Biochemist: The target is a NUDIX domain-containing protein.

Target sequence: MYKNYRKGIFCVVYYRKEFLLLHRKLHWKGWEFPKGGIKRGESKEKAALREVKEETGLDVLKLRKFPVKGRFTYDKRTQASRKARGATYVLFSALVEKNKVRLCRKEHDGFRWCSAEEALGLLTWPNQRHCLEIVAKSLGIRK

Starting minibinder: GLSPYERFQQVLNAAMDELNYDQIDEFAKQFRAWKAKHDSGDLPYAERMERRIQFVREFMARARQ

The two are predicted to dock like this:
Amino acid sequence: MYKNYRKGIFCVVYYRKEFLLLHRKLHWKGWEFPKGGIKRGESKEKAALREVKEETGLDVLKLRKFPVKGRFTYDKRTQASRKARGATYVLFSALVEKNKVRLCRKEHDGFRWCSAEEALGLLTWPNQRHCLEIVAKSLGIRK
Amino acid sequence: GLSPYERFQQVLNAAMDELNYDQIDEFAKQFRAWKAKHDSGDLPYAERMERRIQFVREFMARARQ
């Protein structure tokens, strides 16, 4: 039985009033914003910048850390595969250039620039919808 | 040690922290146009990042006037 959690970040990527969602094809299918693990010796901020660049090819103009943390438990198959009970995350937002998106095709097969409302309708996981609401509220887009 | 991209990223983020949202929006428009014309994949990667740093610093010099 695994008791450890992998450390990670969530990063809500935006330009003006639009949010960038990625369509995931690896392990499950659905819409998400960039996320990933923190490497050994890597700060949370460095991990967020790296994940956005790797997953989208976009340069981050401004990174903001939110006082939002969470964790989730993997299903049993994923726990065995990753040798971990689940993952933790710290929430960031990343103001990026709006330019050509260059996906990491190993994990994602599509992307969409969305309004906050569209993004909330598309995001697969409730914790990501919650995180998007927090970022959108901080930007004055939602109440 | 920082990679060439990481060094560029630090310069960019420090610069953006000095700007208001209207200035950041103007930067984003100019940076996109500059990259389309001048950010050639034919140059060595480290040189590309130094040229990006130069663009950021030139923009900031104008914005501070």
């Amino acid at each position: 039985m695994y008791k450890n959690y992998r450390k990670g970040i969530f990063c809500v990527v935006y330009y003006r009033k639009e949010f960038l969602l990625l369509h995931r094809k690896l392990h499950w299918k659905g819409w998400e914003f960039p996320k990933g693990g923190i490497k050994r010796g890597e700060s949370k901020e460095k991990a967020a910048l790296r994940e956005v660049k790797e997953e989208t090819g976009l340069d981050v103009l401004k990174l903001r850390k939110f006082p939002v943390k969470g964790r989730f438990t993997y299903d049993k198959r994923t726990q065995a595969s990753r040798k971990a009970r689940g993952a933790t995350y710290v929430l960031f937002s990343a103001l990026v250039e709006k330019n050509k998106v260059r996906l990491c095709r190993k994990e994602h097969d599509g992307f969409r620039w969305c309004s906050a409302e569209e993004a909330l309708g598309l995001l697969t996981w409730p914790n990501q919808r919650h995180c998007l609401e927090i970022v959108a509220k901080s930007l004055g887009i939602r109440k | 040690g920082l990679s060439p991209y990481e060094r560029f990223q630090q310069v960019l983020n420090a610069a953006m922290d000095e700007l208001n949202y209207d200035q950041i929006d103007e930067f984003a428009k100019q940076f996109r146009a500059w990259k389309a014309k001048h950010d050639s994949g034919d140059l060595p990667y480290a040189e590309r990042m130094e040229r990006r740093i130069q663009f950021v610093r030139e923009f900031m010099a104008r914005a501070r006037q």

Structural biologist: Every structure here is computed, and every outcome rests on a predicted interface rather than a measured affinity.

Biochemist: What does Q9N/F27Q do to the binder?

Structural biologist: Predicted binding is much weaker, with no reliable pose. Originally Q9, on the first helix, touches target L49 and hydrogen-bonds to the target's V60 backbone, while F27, on the second, rests against target L61. A shorter reach and a lost aromatic ring could both matter.

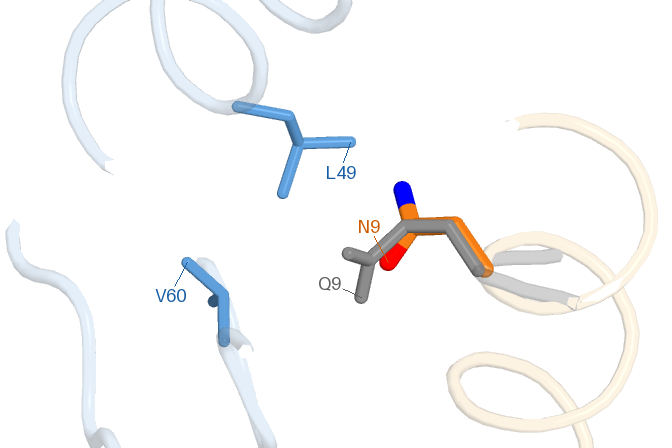
Q9N overlaid on the earlier pose near target L49 and V60, with the old side chain gray, the new one orange and target residues blue. Here and below, any dashes link polar atoms that lie close in one sampled model; some don't hold up in repeat predictions, and the text doesn't count them.

Biochemist: And D25E/R52Q?

Structural biologist: It ranks far lower than the working design. On the second helix, E25 keeps the hydrogen bond to target Y15 but loses the salt bridge to target R16. On the third, Q52 gives up arginine's pairing with target D59. Those lost charge pairs may explain it.

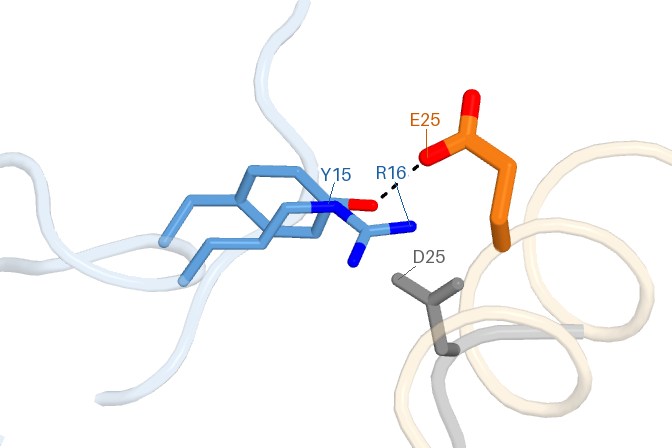
D25E beside target Y15 and R16.

Biochemist: How about L12I/K35R?

Structural biologist: That is predicted to bind worse. I12, on the first helix, still touches target L61, but R35, on the second, loses lysine's salt bridges to target D59 and E97 despite keeping the charge. Binder F27 also leaves target L61, though binder D22 gains a pairing with target R16.

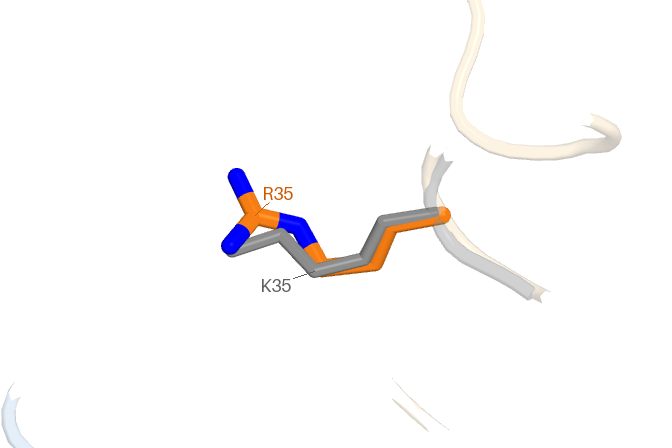
K35R with the old binder overlaid on the new pose and no target residue close enough to draw.

Biochemist: What happens with L12Y/D25F?

Structural biologist: The design ranks lower, and the pose shifts. Y12 hydrogen-bonds to the backbone of target L61 instead of packing against that residue. F25 trades its polar bonds for broad contact around target Y15, R16 and L95. Binder M16 and F27 both leave target L61, so the new packing may come at the expense of the old.

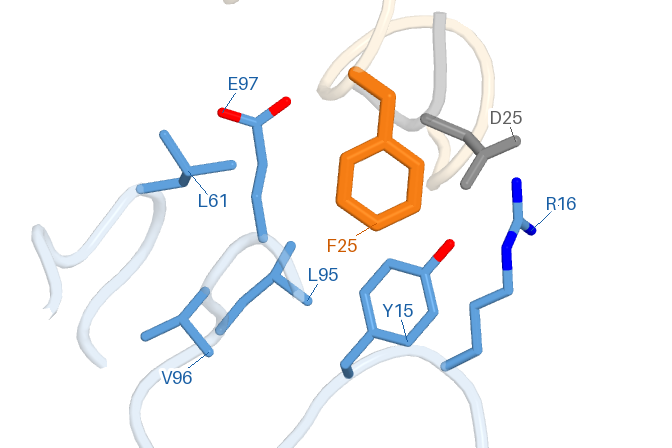
D25F among target Y15, R16, L61, L95 and E97.

Biochemist: What about Q9W/K29D?

Structural biologist: The pair is predicted to impair binding. W9 spreads over target L49, V60 and L63 but lacks glutamine's backbone hydrogen bond, a possible cost. D29, on the second helix, removes a positive charge near target R16 yet hardly reaches that residue.

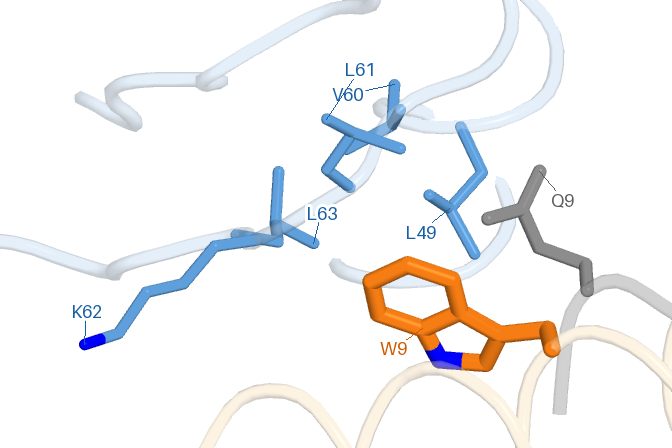
Q9W near target L49, V60 and L63.

Biochemist: And N13T/Y21D?

Structural biologist: It ranks about level, so the working design stays. T13, on the first helix, drops asparagine's hydrogen bonds to the target backbone at V60 and L61, which suggests they are dispensable here. Position 21, on the second helix, has no lasting contact either way.

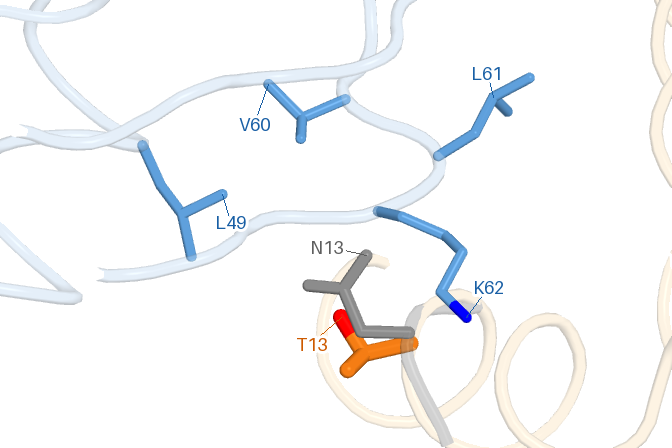
N13T near target V60 and L61.

Biochemist: What does E6Y/L12F give?

Structural biologist: Much weaker predicted binding, and no dependable pose. In the working design, E6 on the first helix only grazes target K46, while L12 packs against target L61. A ring may fit poorly at 12, but the changes can't be separated.

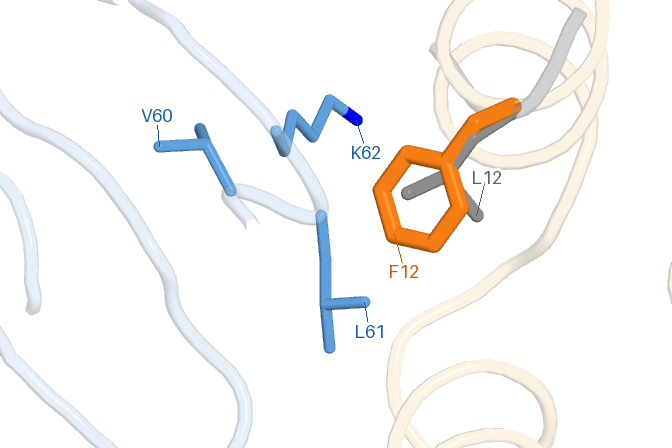
L12F overlaid on the earlier pose near target V60, L61 and K62.

Biochemist: How does N13S/D17E fare?

Structural biologist: Predicted binding is essentially unchanged, and neither change is kept. Serine, like threonine, gives up the backbone bonds at 13. One helical turn along, E17 only brushes target K62, as aspartate does.

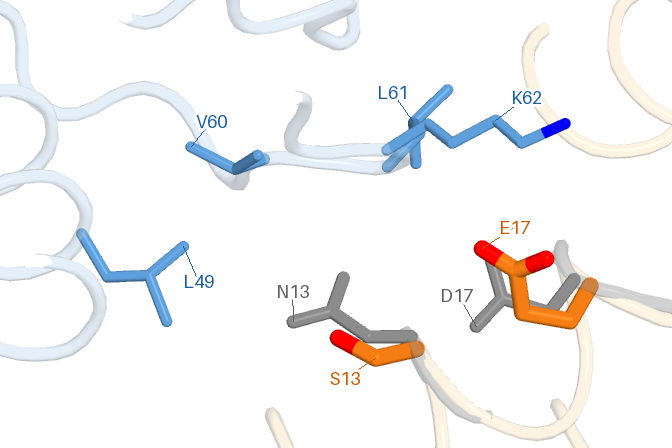
N13S/D17E near target V60, L61 and K62.

Biochemist: And R32K/K35L, on the second helix?

Structural biologist: That design is predicted to bind worse. Where arginine has little contact, K32 hydrogen-bonds to the target's K98 backbone and touches target N99. But uncharged L35 cannot pair with target D59 and E97, which may outweigh the gain.

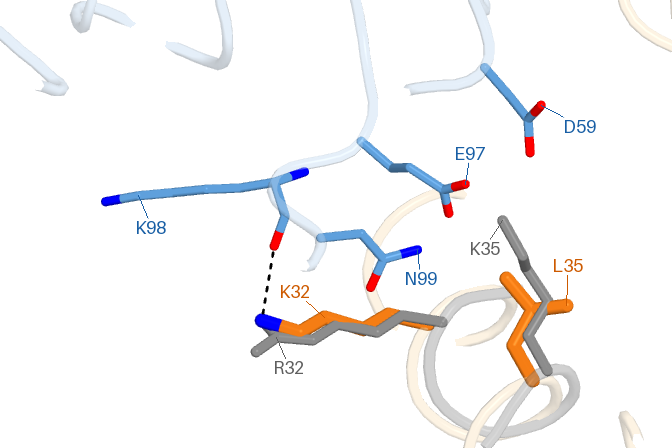
R32K/K35L near target D59, E97, K98 and N99.

Biochemist: What about M16N/K29R?

Structural biologist: It ranks far lower, and no pose can be trusted. The change at 16, on the first helix, replaces a hydrophobic contact on target L61 with a short polar group. R29 retains the positive charge that sits near target R16 in the working design. I suspect the lost methionine, though it isn't isolated.

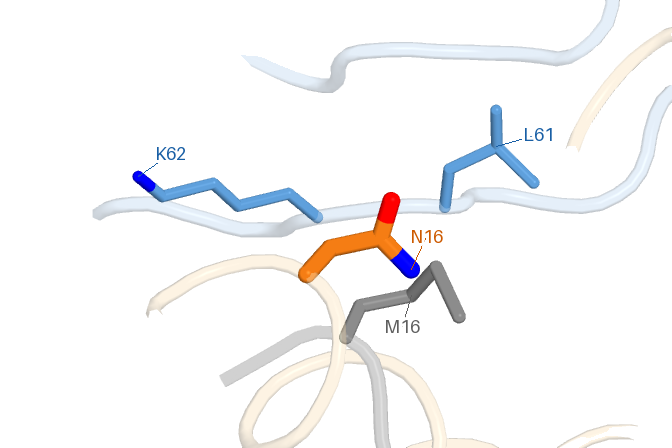
M16N beside target L61 and K62.

Biochemist: And Q9E/L12F?

Structural biologist: Predicted binding is far weaker, with the placement unresolved. Glutamate cannot normally donate a hydrogen bond as Q9 may to the target's V60 backbone, and it would bring charge near target L49. Phenylalanine again replaces the leucine against target L61.

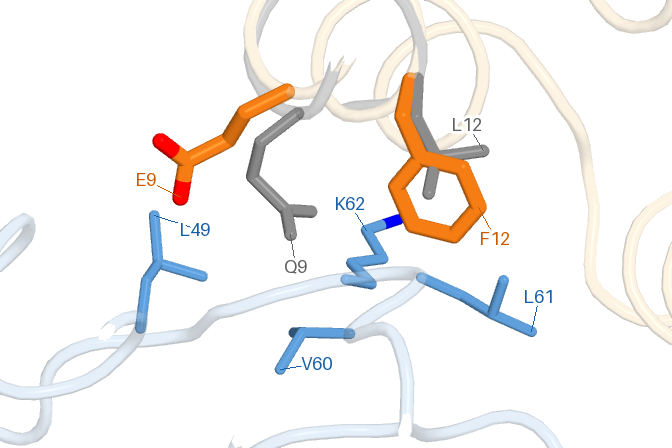
Q9E/L12F overlaid on the earlier pose near target L49, V60 and L61.

Biochemist: What comes of E6F/F27I?

Structural biologist: The design is predicted to bind much worse and has no convincing pose. Position 6 loses its charge near target K46, and isoleucine may not reach target L61 as F27 does. Either could be responsible.

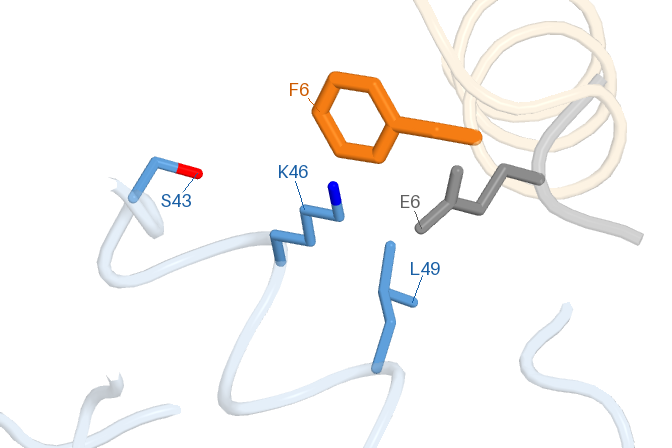
E6F near target S43, K46 and L49.

Biochemist: How about Q9Y/F31L?

Structural biologist: It ranks far higher and becomes the working design. Y9 packs against target L49, V60 and L63 while keeping a hydrogen bond to the V60 backbone, a combination tryptophan lacks. Position 31, on the second helix, goes from skimming target D59 and E97 to skimming target L61. Binder D22 also gains a salt bridge to target R16. Tyrosine's ring and hydroxyl offer a plausible explanation, but L31 may contribute.

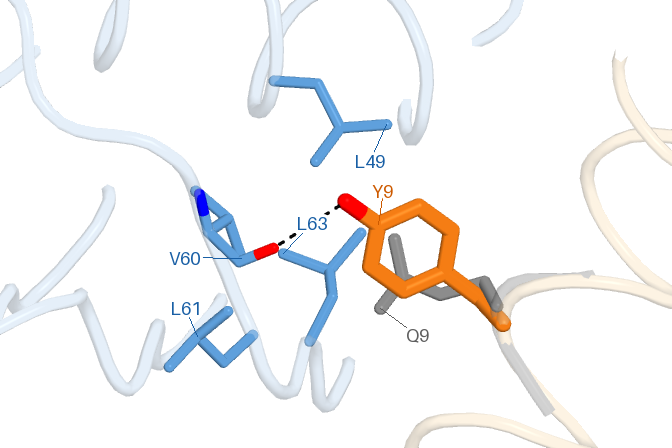
Q9Y near target L49, V60 and L63, with the old binder overlaid on the new pose.

Biochemist: From there, what does N13L/R32I do?

Structural biologist: It is predicted to impair binding greatly, and the pose moves. In the working design, N13 now hydrogen-bonds to the target's L63 backbone and R32 pairs with target E97. The replacements offer only packing, L13 on target V60, L61 and K62, and I32 on target N99. Those polar bonds may help hold the binder in register.

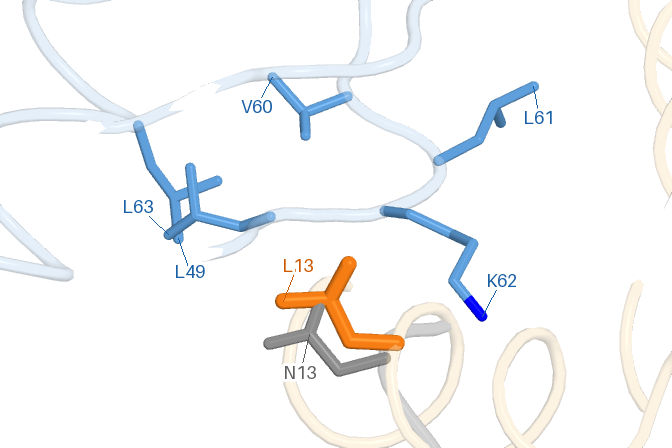
N13L near target V60, L61, K62 and L63, with the old binder overlaid on the new pose.

Biochemist: And S3D/N13T?

Structural biologist: Predicted binding is stronger, and both changes carry forward. In the binder's opening loop, D3 forms a salt bridge with target K46, where serine has no stable contact. T13 preserves the packing on target K62 and the bond to the target's L63 backbone. Binder E6 and I24 also gain contacts with target S43 and L95, respectively. The new charge pair may help, though it isn't tested alone.

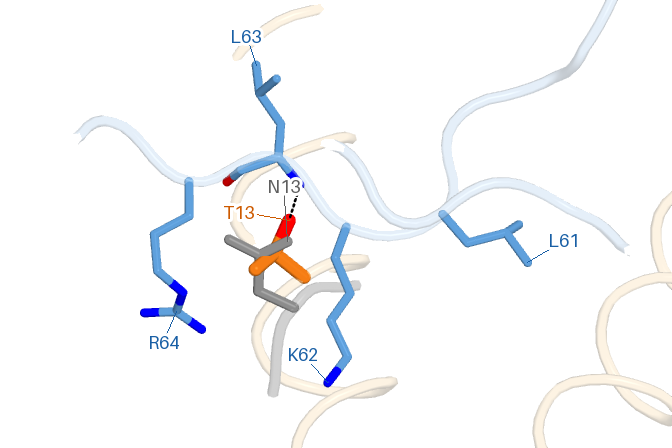
N13T near target K62 and L63.

Biochemist: What about Y21D/H38F?

Structural biologist: It ranks about the same, and the working design stands. Y21 now lies against target Y15, R16 and L95 and hydrogen-bonds to the R16 backbone, whereas D21 only touches R16. Position 38 has no lasting contact before or after. Binder A28 gains contact with target L61, but it is unclear why the loss costs so little.

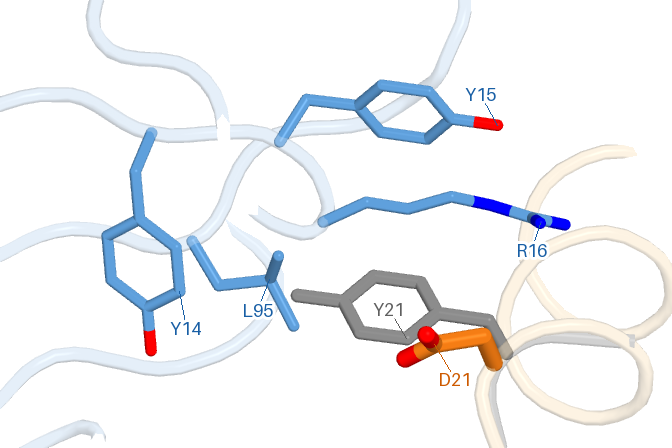
Y21D near target Y15, R16 and L95.

Biochemist: And Y21D/Q30E?

Structural biologist: This pairing is predicted to bind worse. D21 again keeps only contact with target R16, and neither residue at 30 engages the target. The lost tyrosine contacts are the visible difference.

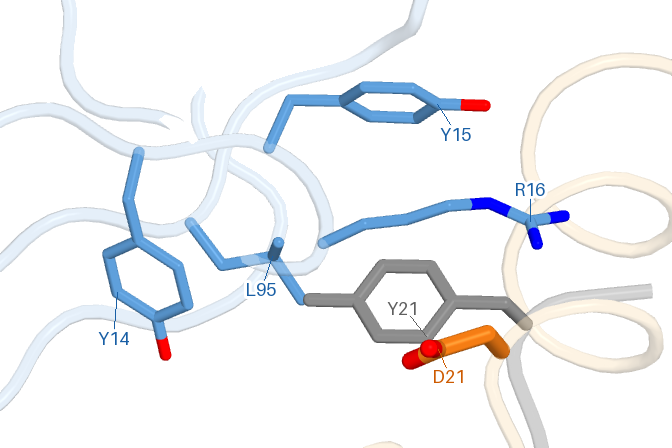
Y21D beside target Y14, Y15, R16 and L95.

Biochemist: How does Y21D/E58D do?

Structural biologist: It ranks lower than the working design. Position 58, on the third helix, has no persistent contact in either form, and D21 sheds the same interactions. Tyrosine seems useful in this pose, although the level result with H38F shows it isn't indispensable.

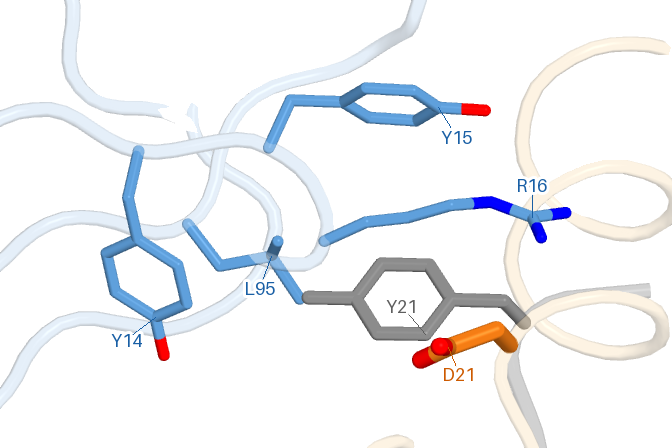
Y21D with target Y15, R16 and L95 nearby.

Biochemist: Which design is best overall?

Structural biologist: The one carrying S3D/Q9Y/N13T/F31L. It ranks far above the start, with a confidently predicted interface.

Final sequence: GLDPYERFYQVLTAAMDELNYDQIDEFAKQLRAWKAKHDSGDLPYAERMERRIQFVREFMARARQ

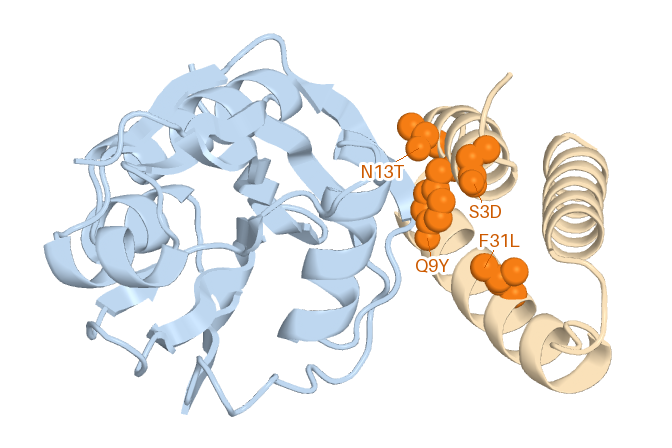
The whole final complex, with the target pale blue, the binder pale orange and side chains that differ from the start as orange spheres.

Biochemist: So what does this target want from a binder?

Structural biologist: The predictions favor hydrophobic cover for target L61, supplied by binder L12, M16 and F27. Beside it, they favor tyrosine at binder position 9, packing on target L49 and V60 while bonding to the backbone, and a small polar residue such as threonine at 13, bonding to the target's L63 backbone. Binder Y21 and I24 extend the packing toward target L95.

Around that core, they favor complementary charges: binder D3 for target K46, D17 for target K62 and R64, D22 and D25 for target R16, R32 for target E97, and K35 for target D59.

Designs rank lower when they put rings at 12, replace M16 or F27, or trade polar bonds for hydrophobic bulk. Even substitutions that keep the charge, at 25 and 35, come with lost salt bridges. Because the changes come in pairs, these preferences are inferences about predicted binding, and no single residue's share is established.